Scientist: The target is an HPr domain-containing protein from Bacillaceae.

Target sequence: MIEKQYHFSASIGLARLASTLVRISNKHLSKVVVEYKGITVELDYTLESIMDVMSLDIRPGDLFHIRFVGIDEVQALQLIEDQFGKMNL

Starting minibinder: SYRELMEAKEELREYKAMKRMAKRGKRRLMREYAGDGAMSAFIRRYYKYIREVLNQAIAELKAEIAELES

This is the structural model for those sequences.
């Protein structure tokens, strides 16, 4: 299990973050779990997962956590951090 | 850079594919619950919100693509 903490930058909207996380979770076998203020959402490649992340209502400037659990968890982390770098997170 | 532009355009294709998936899912559920007014109204509201979320992500990305092309 890998866990990383990120700031939600005002450089993108929550819709872009939620959509990106769901898009990335589809490319791996590992579970991608988002946590904000003690509430967790496990992502899968469904549009329902976008709604779940939107419902967390992560505010710009706040911290949130992503956990990666699975045999390809290092690769999932690498892809998410590559995408976050492109989005200036 | 050209690489950043191509990657952004790939991301845009993925969001558009997600919109097509949402449209197909909505049509399937509307047929399944045909005749159930409460469920039909819920399905319409649910997918309207999903479409709006995806459109917000797309609009943001299109602005980035325009900057990269300038």
């Amino acid at each position: 299990m890998i866990e990383k903490q990120y700031h939600f930058s005002a450089s993108i909207g929550l819709a872009r973050l939620a959509s990106t996380l769901v898009r990335i979770s589809n490319k791996h076998l590992s579970k991608v779990v988002v946590e904000y203020k003690g509430i967790t959402v496990e992502l899968d490649y469904t549009l329902e997962s976008i709604m779940d992340v939107m419902s967390l209502d992560i505010r710009p400037g706040d911290l949130f956590h992503i956990r990666f659990v699975g045999i390809d968890e290092v690769q999932a982390l690498q892809l998410i951090e590559d995408q976050f770098g492109k989005m200036n997170l | 850079s050209y690489r950043e532009l191509m990657e952004a355009k790939e991301e845009l294709r993925e969001y558009k594919a997600m919109k097509r998936m949402a449209k197909r899912g909505k049509r399937r559920l509307m047929r399944e619950y045909a005749g159930d007014g409460a469920m039909s109204a819920f399905i319409r509201r649910y997918y309207k919100y999903i479409r709006e979320v995806l459109n917000q992500a797309i609009a943001e990305l299109k602005a980035e693509i325009a900057e990269l092309e300038s």

Colleague: All structures and binding effects here are computed predictions, not laboratory measurements.

Scientist: What happens with Glu14Tyr and Leu54Tyr, one in each binder helix?

Colleague: Together they are predicted to impair binding severely. Glu14 forms salt bridges with target Arg23 and Lys27, while Leu54 only grazes the target. The variant has no reliable bound position. Losing the negative charge may matter, but either swap could be responsible.

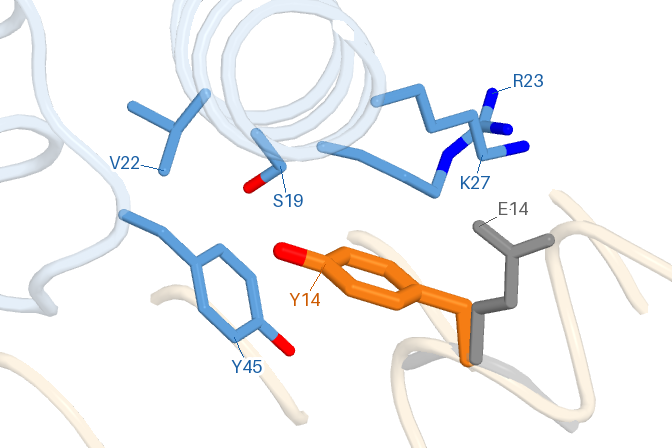
Glu14Tyr is overlaid on the earlier pose, with the old side chain gray, the new one orange and target residues, including Arg23 and Lys27, blue. Dashes in these pictures mark polar contacts in a single prediction; some don't hold up in repeat predictions, and the text doesn't count them.

Scientist: What about Tyr15Val with Tyr46Leu?

Colleague: This pair is predicted to improve binding and becomes the current lead. In the first helix, Tyr15 hydrogen-bonds to target Arg16 and Thr20, whereas valine just brushes target Ser19 and Arg23. In the second, Leu46 rests against target Met51 as the tyrosine does. Smaller side chains may let the helices settle better, though neither swap is isolated.

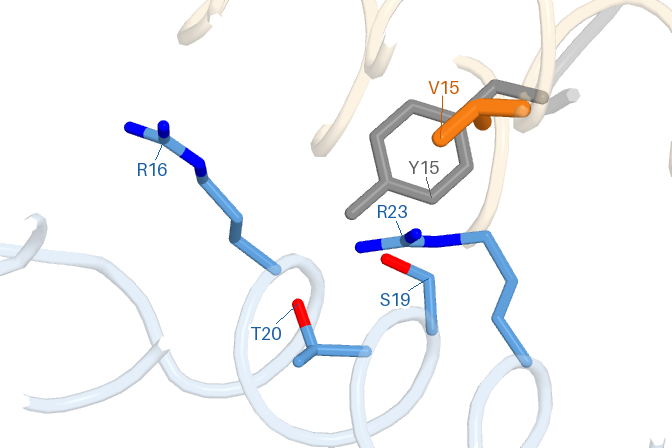
Tyr15Val is shown with target Arg16, Ser19, Thr20 and Arg23.

Scientist: And Glu11Tyr on that lead?

Colleague: It is predicted to be very harmful. Glu11, in the first helix, pairs with target Arg16 and Arg23. Tyrosine cannot form those salt bridges, and the binder's placement becomes uncertain.

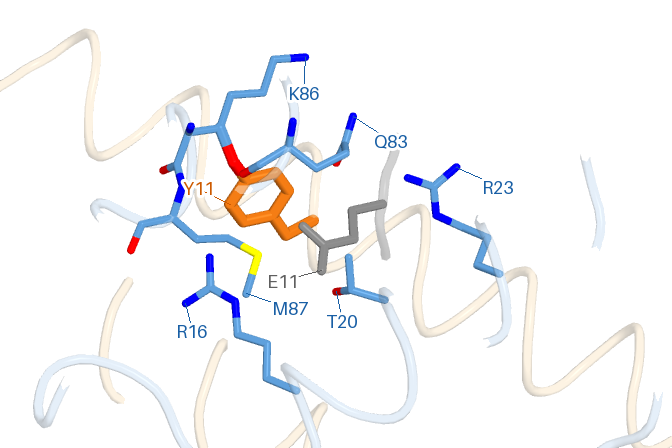
Glu11Tyr is shown with target Arg16, Arg23 and Lys86.

Scientist: How does Glu11Met fare?

Colleague: It too is predicted to impair binding sharply, leaving no dependable pose. Methionine is slimmer and more flexible than tyrosine, so the shared problem is probably the missing charge beside the target's arginines.

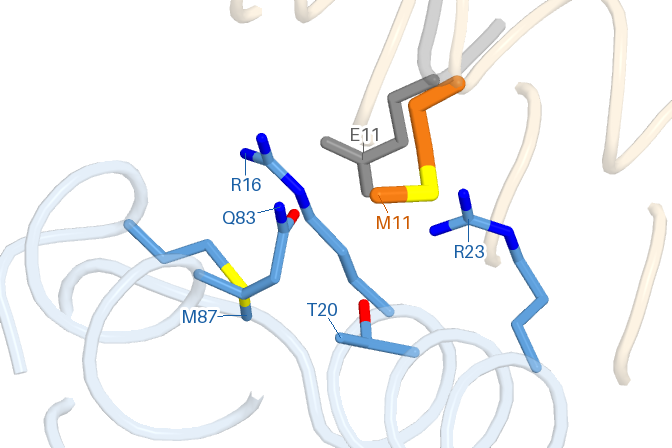
Glu11Met appears with target Arg16, Thr20 and Arg23.

Scientist: What about Glu14Tyr with Ile50Ala?

Colleague: That is predicted to be very harmful. The binder gives up its Glu14 salt bridges and shortens its second-helix Ile50, which lies against target Leu47. No convincing complex emerges. Both Glu14Tyr variants fare badly, casting suspicion on that swap without isolating it.

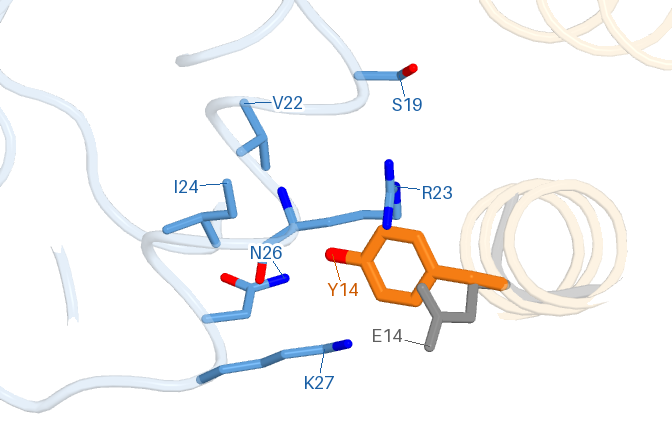
Glu14Tyr is overlaid on the earlier pose beside target Arg23, Asn26 and Lys27.

Scientist: What does Met18Asp do?

Colleague: It is predicted to impair binding greatly. Met18 reaches from the first helix to target Ser19, Val22, Arg23 and Ile50. With aspartate, the binder cannot be placed reliably. Burying a short, charged group in this partly oily patch is probably costly.

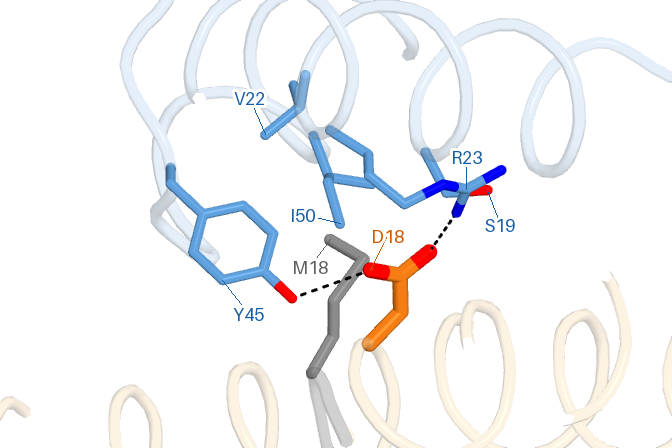
Met18Asp is shown among target Ser19, Val22, Arg23 and Ile50.

Scientist: And Met18Leu?

Colleague: It is predicted to improve binding greatly and joins the current lead. Leu18 sits against target Tyr45 in place of methionine's partners. Binder Met21 also gains contact with that ring, binder Glu14 with target Arg23, and binder Ile50 with target Met51, though other second-helix contacts disappear. Branched, nonpolar leucine may seat the first helix better.

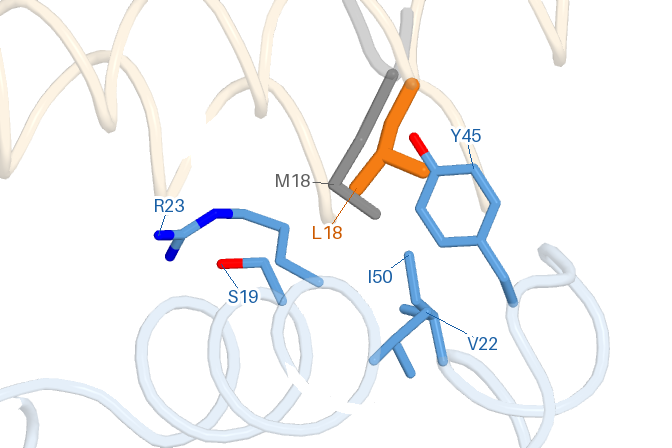
Met18Leu is shown with target Val22, Tyr45 and Ile50.

Scientist: What comes of Val15Lys?

Colleague: It is predicted to be very harmful. Valine only skims target Ser19 and Arg23, and with lysine there is no trustworthy pose. A long, positive side chain may be repelled by that arginine.

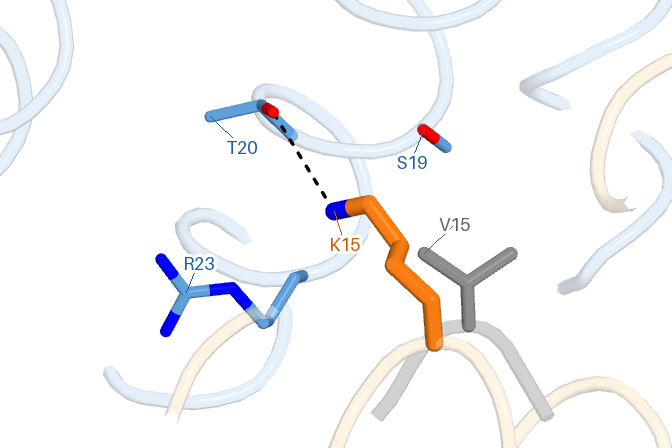
Val15Lys appears beside target Ser19, Thr20 and Arg23.

Scientist: How about Glu7Gln with Met21Glu?

Colleague: These first-helix swaps are predicted to impair binding substantially. Gln7 still touches target Lys86 but loses the salt bridge. Glu21 hydrogen-bonds to target Tyr45, replacing methionine's packing against target Tyr45 and Leu47. That may be a poor trade on a nonpolar surface, although the two effects cannot be separated.

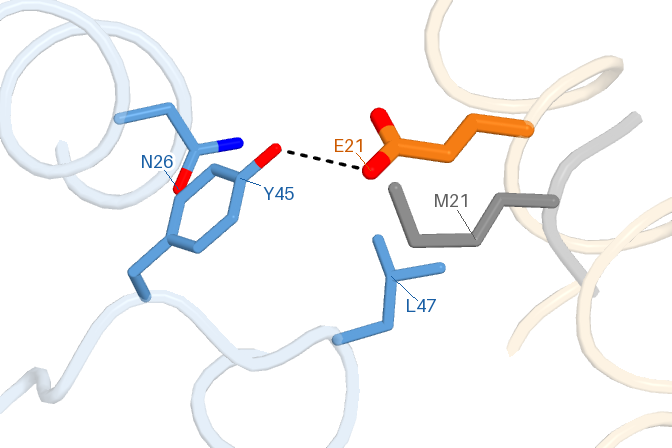
Met21Glu is shown with target Asn26, Tyr45 and Leu47.

Scientist: And Arg3Pro with Leu54Phe?

Colleague: The pair is predicted to be very harmful. Arg3 has no lasting target contact, Leu54 lightly brushes target Leu47 and Ile50, and the variant's placement is unreliable. Proline may disturb the first helix, or the ring may crowd the interface. Crowding would also fit the Leu54Tyr variant, but both include another swap.

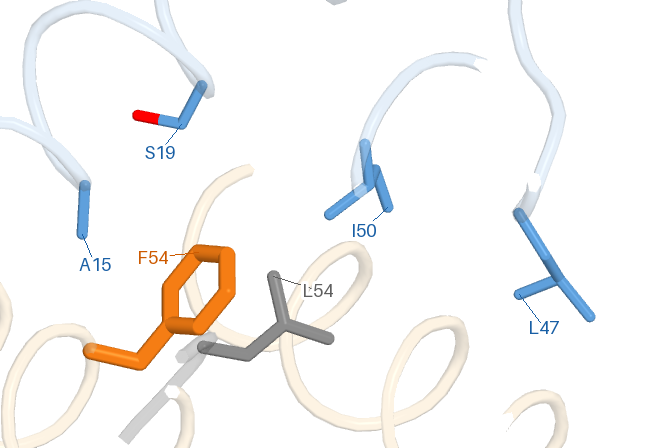
Leu54Phe is shown with target Ala15, Ser19, Leu47 and Ile50.

Scientist: What does Lys26Phe do?

Colleague: It is predicted to be helpful and is kept in the current lead. Lys26, in the first helix, makes no consistent target contact, and phenylalanine only grazes target Leu47. However, the binder shifts: its Leu18 gains packing with target Ser19 and a backbone hydrogen bond to target Tyr45, and its Glu14 presses against target Lys27. Binder Glu11 loses its bridge to target Arg16. The benefit may come indirectly, from this repositioning.

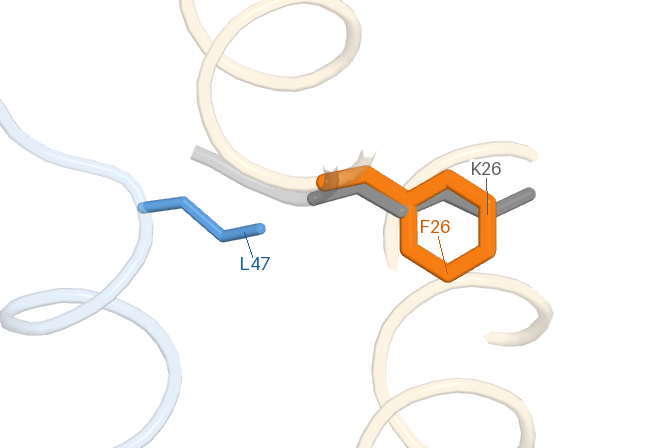
Lys26Phe is shown near target Leu47, with the old binder overlaid on the new pose.

Scientist: What about Glu10Leu?

Colleague: It is predicted to be harmless but no advance, so the lead stands. Glu10, in the first helix, has no regular target partner, and leucine scarcely reaches target Lys27, suggesting a peripheral position. Binder Met21 loses contact with target Leu47 at no evident cost.

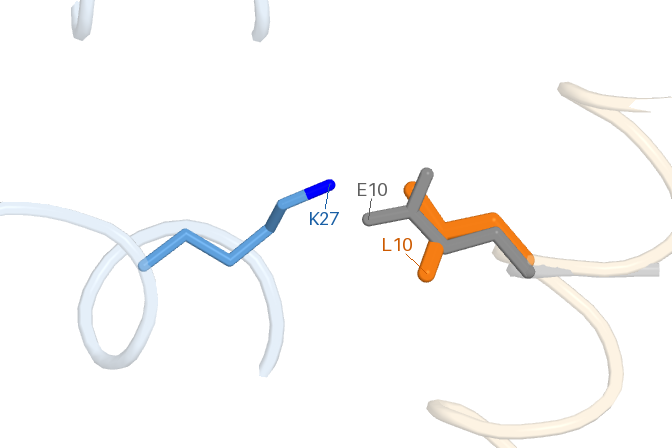
Glu10Leu appears near target Lys27.

Scientist: And Leu18Met with Ile50Ala?

Colleague: Together they are predicted to impair binding severely. Met18 touches more of the target than leucine does, but lacks the backbone hydrogen bond to target Tyr45. Binder Ile50 lies against target Ile50 and Met54, whereas alanine merely brushes target Leu47. The earlier comparison favors leucine at 18, so alanine's share of the damage is unclear.

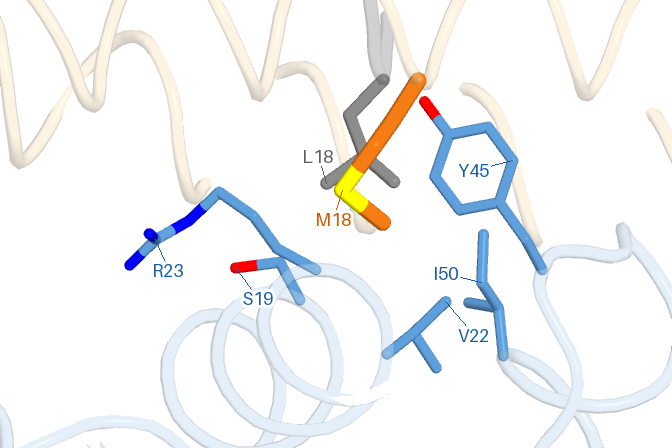
Leu18Met is shown among target Ser19, Val22, Arg23, Tyr45 and Ile50.

Scientist: How does Leu46Phe fare?

Colleague: It is predicted to be very harmful. Leu46 nestles against target Met51 and Met54, while phenylalanine keeps only the former. The binder moves, its Glu14 losing packing against target Arg23 and Lys27, and its Leu18 against target Ser19. The ring may fit poorly enough to displace the other helix, despite new polar contacts from binder Glu11.

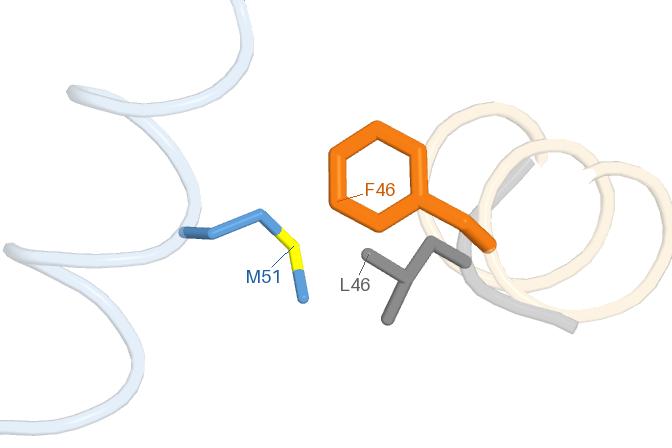
Leu46Phe is shown with target Met51, with the old binder overlaid on the new pose.

Scientist: And Leu46His?

Colleague: It is also predicted to impair binding greatly. Histidine holds neither target methionine, and the pose shifts with the same first-helix losses, although binder Glu7 and Glu11 regain salt bridges. Alongside tyrosine and phenylalanine, this suggests the site suits an aliphatic side chain better than a ring.

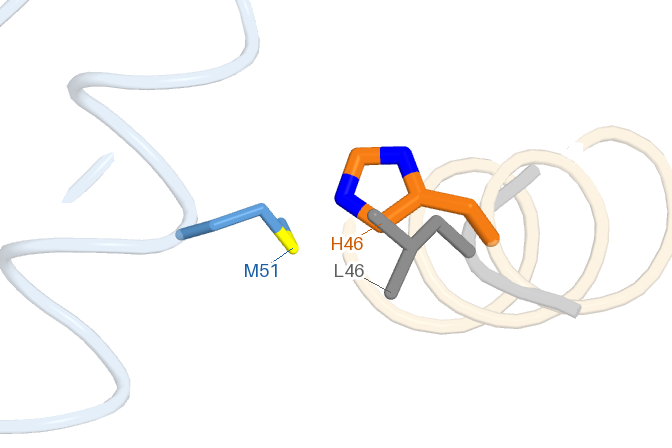
Leu46His appears beside target Met51, with the old binder overlaid on the new pose.

Scientist: What about Met21Ile?

Colleague: It is predicted to leave binding about unchanged and is not kept. Methionine spans target Tyr45, Thr46 and Leu47, while isoleucine retains only the tyrosine. Binder Leu18 gains contact with target Ile50, which may compensate.

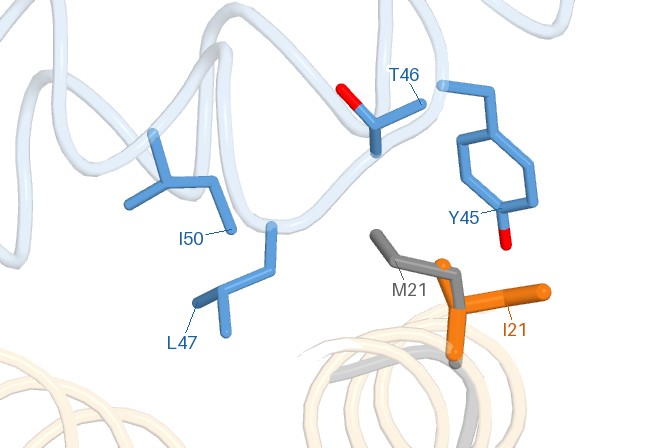
Met21Ile is shown with target Tyr45, Thr46, Leu47 and Ile50.

Scientist: Which design is best overall?

Colleague: The one carrying Tyr15Val, Met18Leu, Lys26Phe and Tyr46Leu. It is predicted to bind far better than the start, with a confidently modelled interface.

Final sequence: SYRELMEAKEELREVKALKRMAKRGFRRLMREYAGDGAMSAFIRRLYKYIREVLNQAIAELKAEIAELES

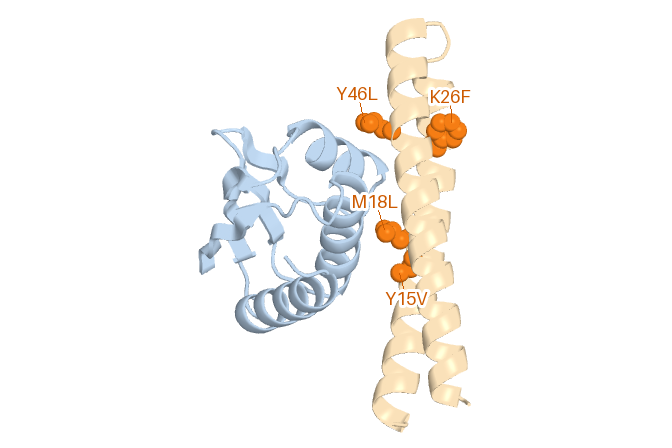
The final complex has the target in pale blue, the binder in pale orange and side chains that differ from the start as orange spheres.

Scientist: So what does this target want from a binder?

Colleague: The predictions favor acidic side chains facing its basic patch and well-fitted nonpolar ones facing its oily surface. Binder Glu11 pairs with target Arg23 and Lys86, and binder Glu14 with target Arg23 and Lys27, the evidence being cleaner for Glu11. Binder Glu60 and Arg28 also bridge to target Arg16 and Glu48 respectively, though no swap probes them.

For packing, they favor leucine at binder position 18 and methionine or isoleucine at 21, against target Tyr45. Binder Leu46 covers target Met51 and Met54, with binder Ile50 on target Ile50 and Met54. Phenylalanine at binder position 26 helps despite little contact, and small valine suits 15.

In the binder, they argue against removing the charge at 11, aspartate at 18, lysine at 15 and rings at 46. Tyrosine at 14, glutamate at 21, alanine at 50 and rings at 54 are also suspect, but appear only in paired swaps.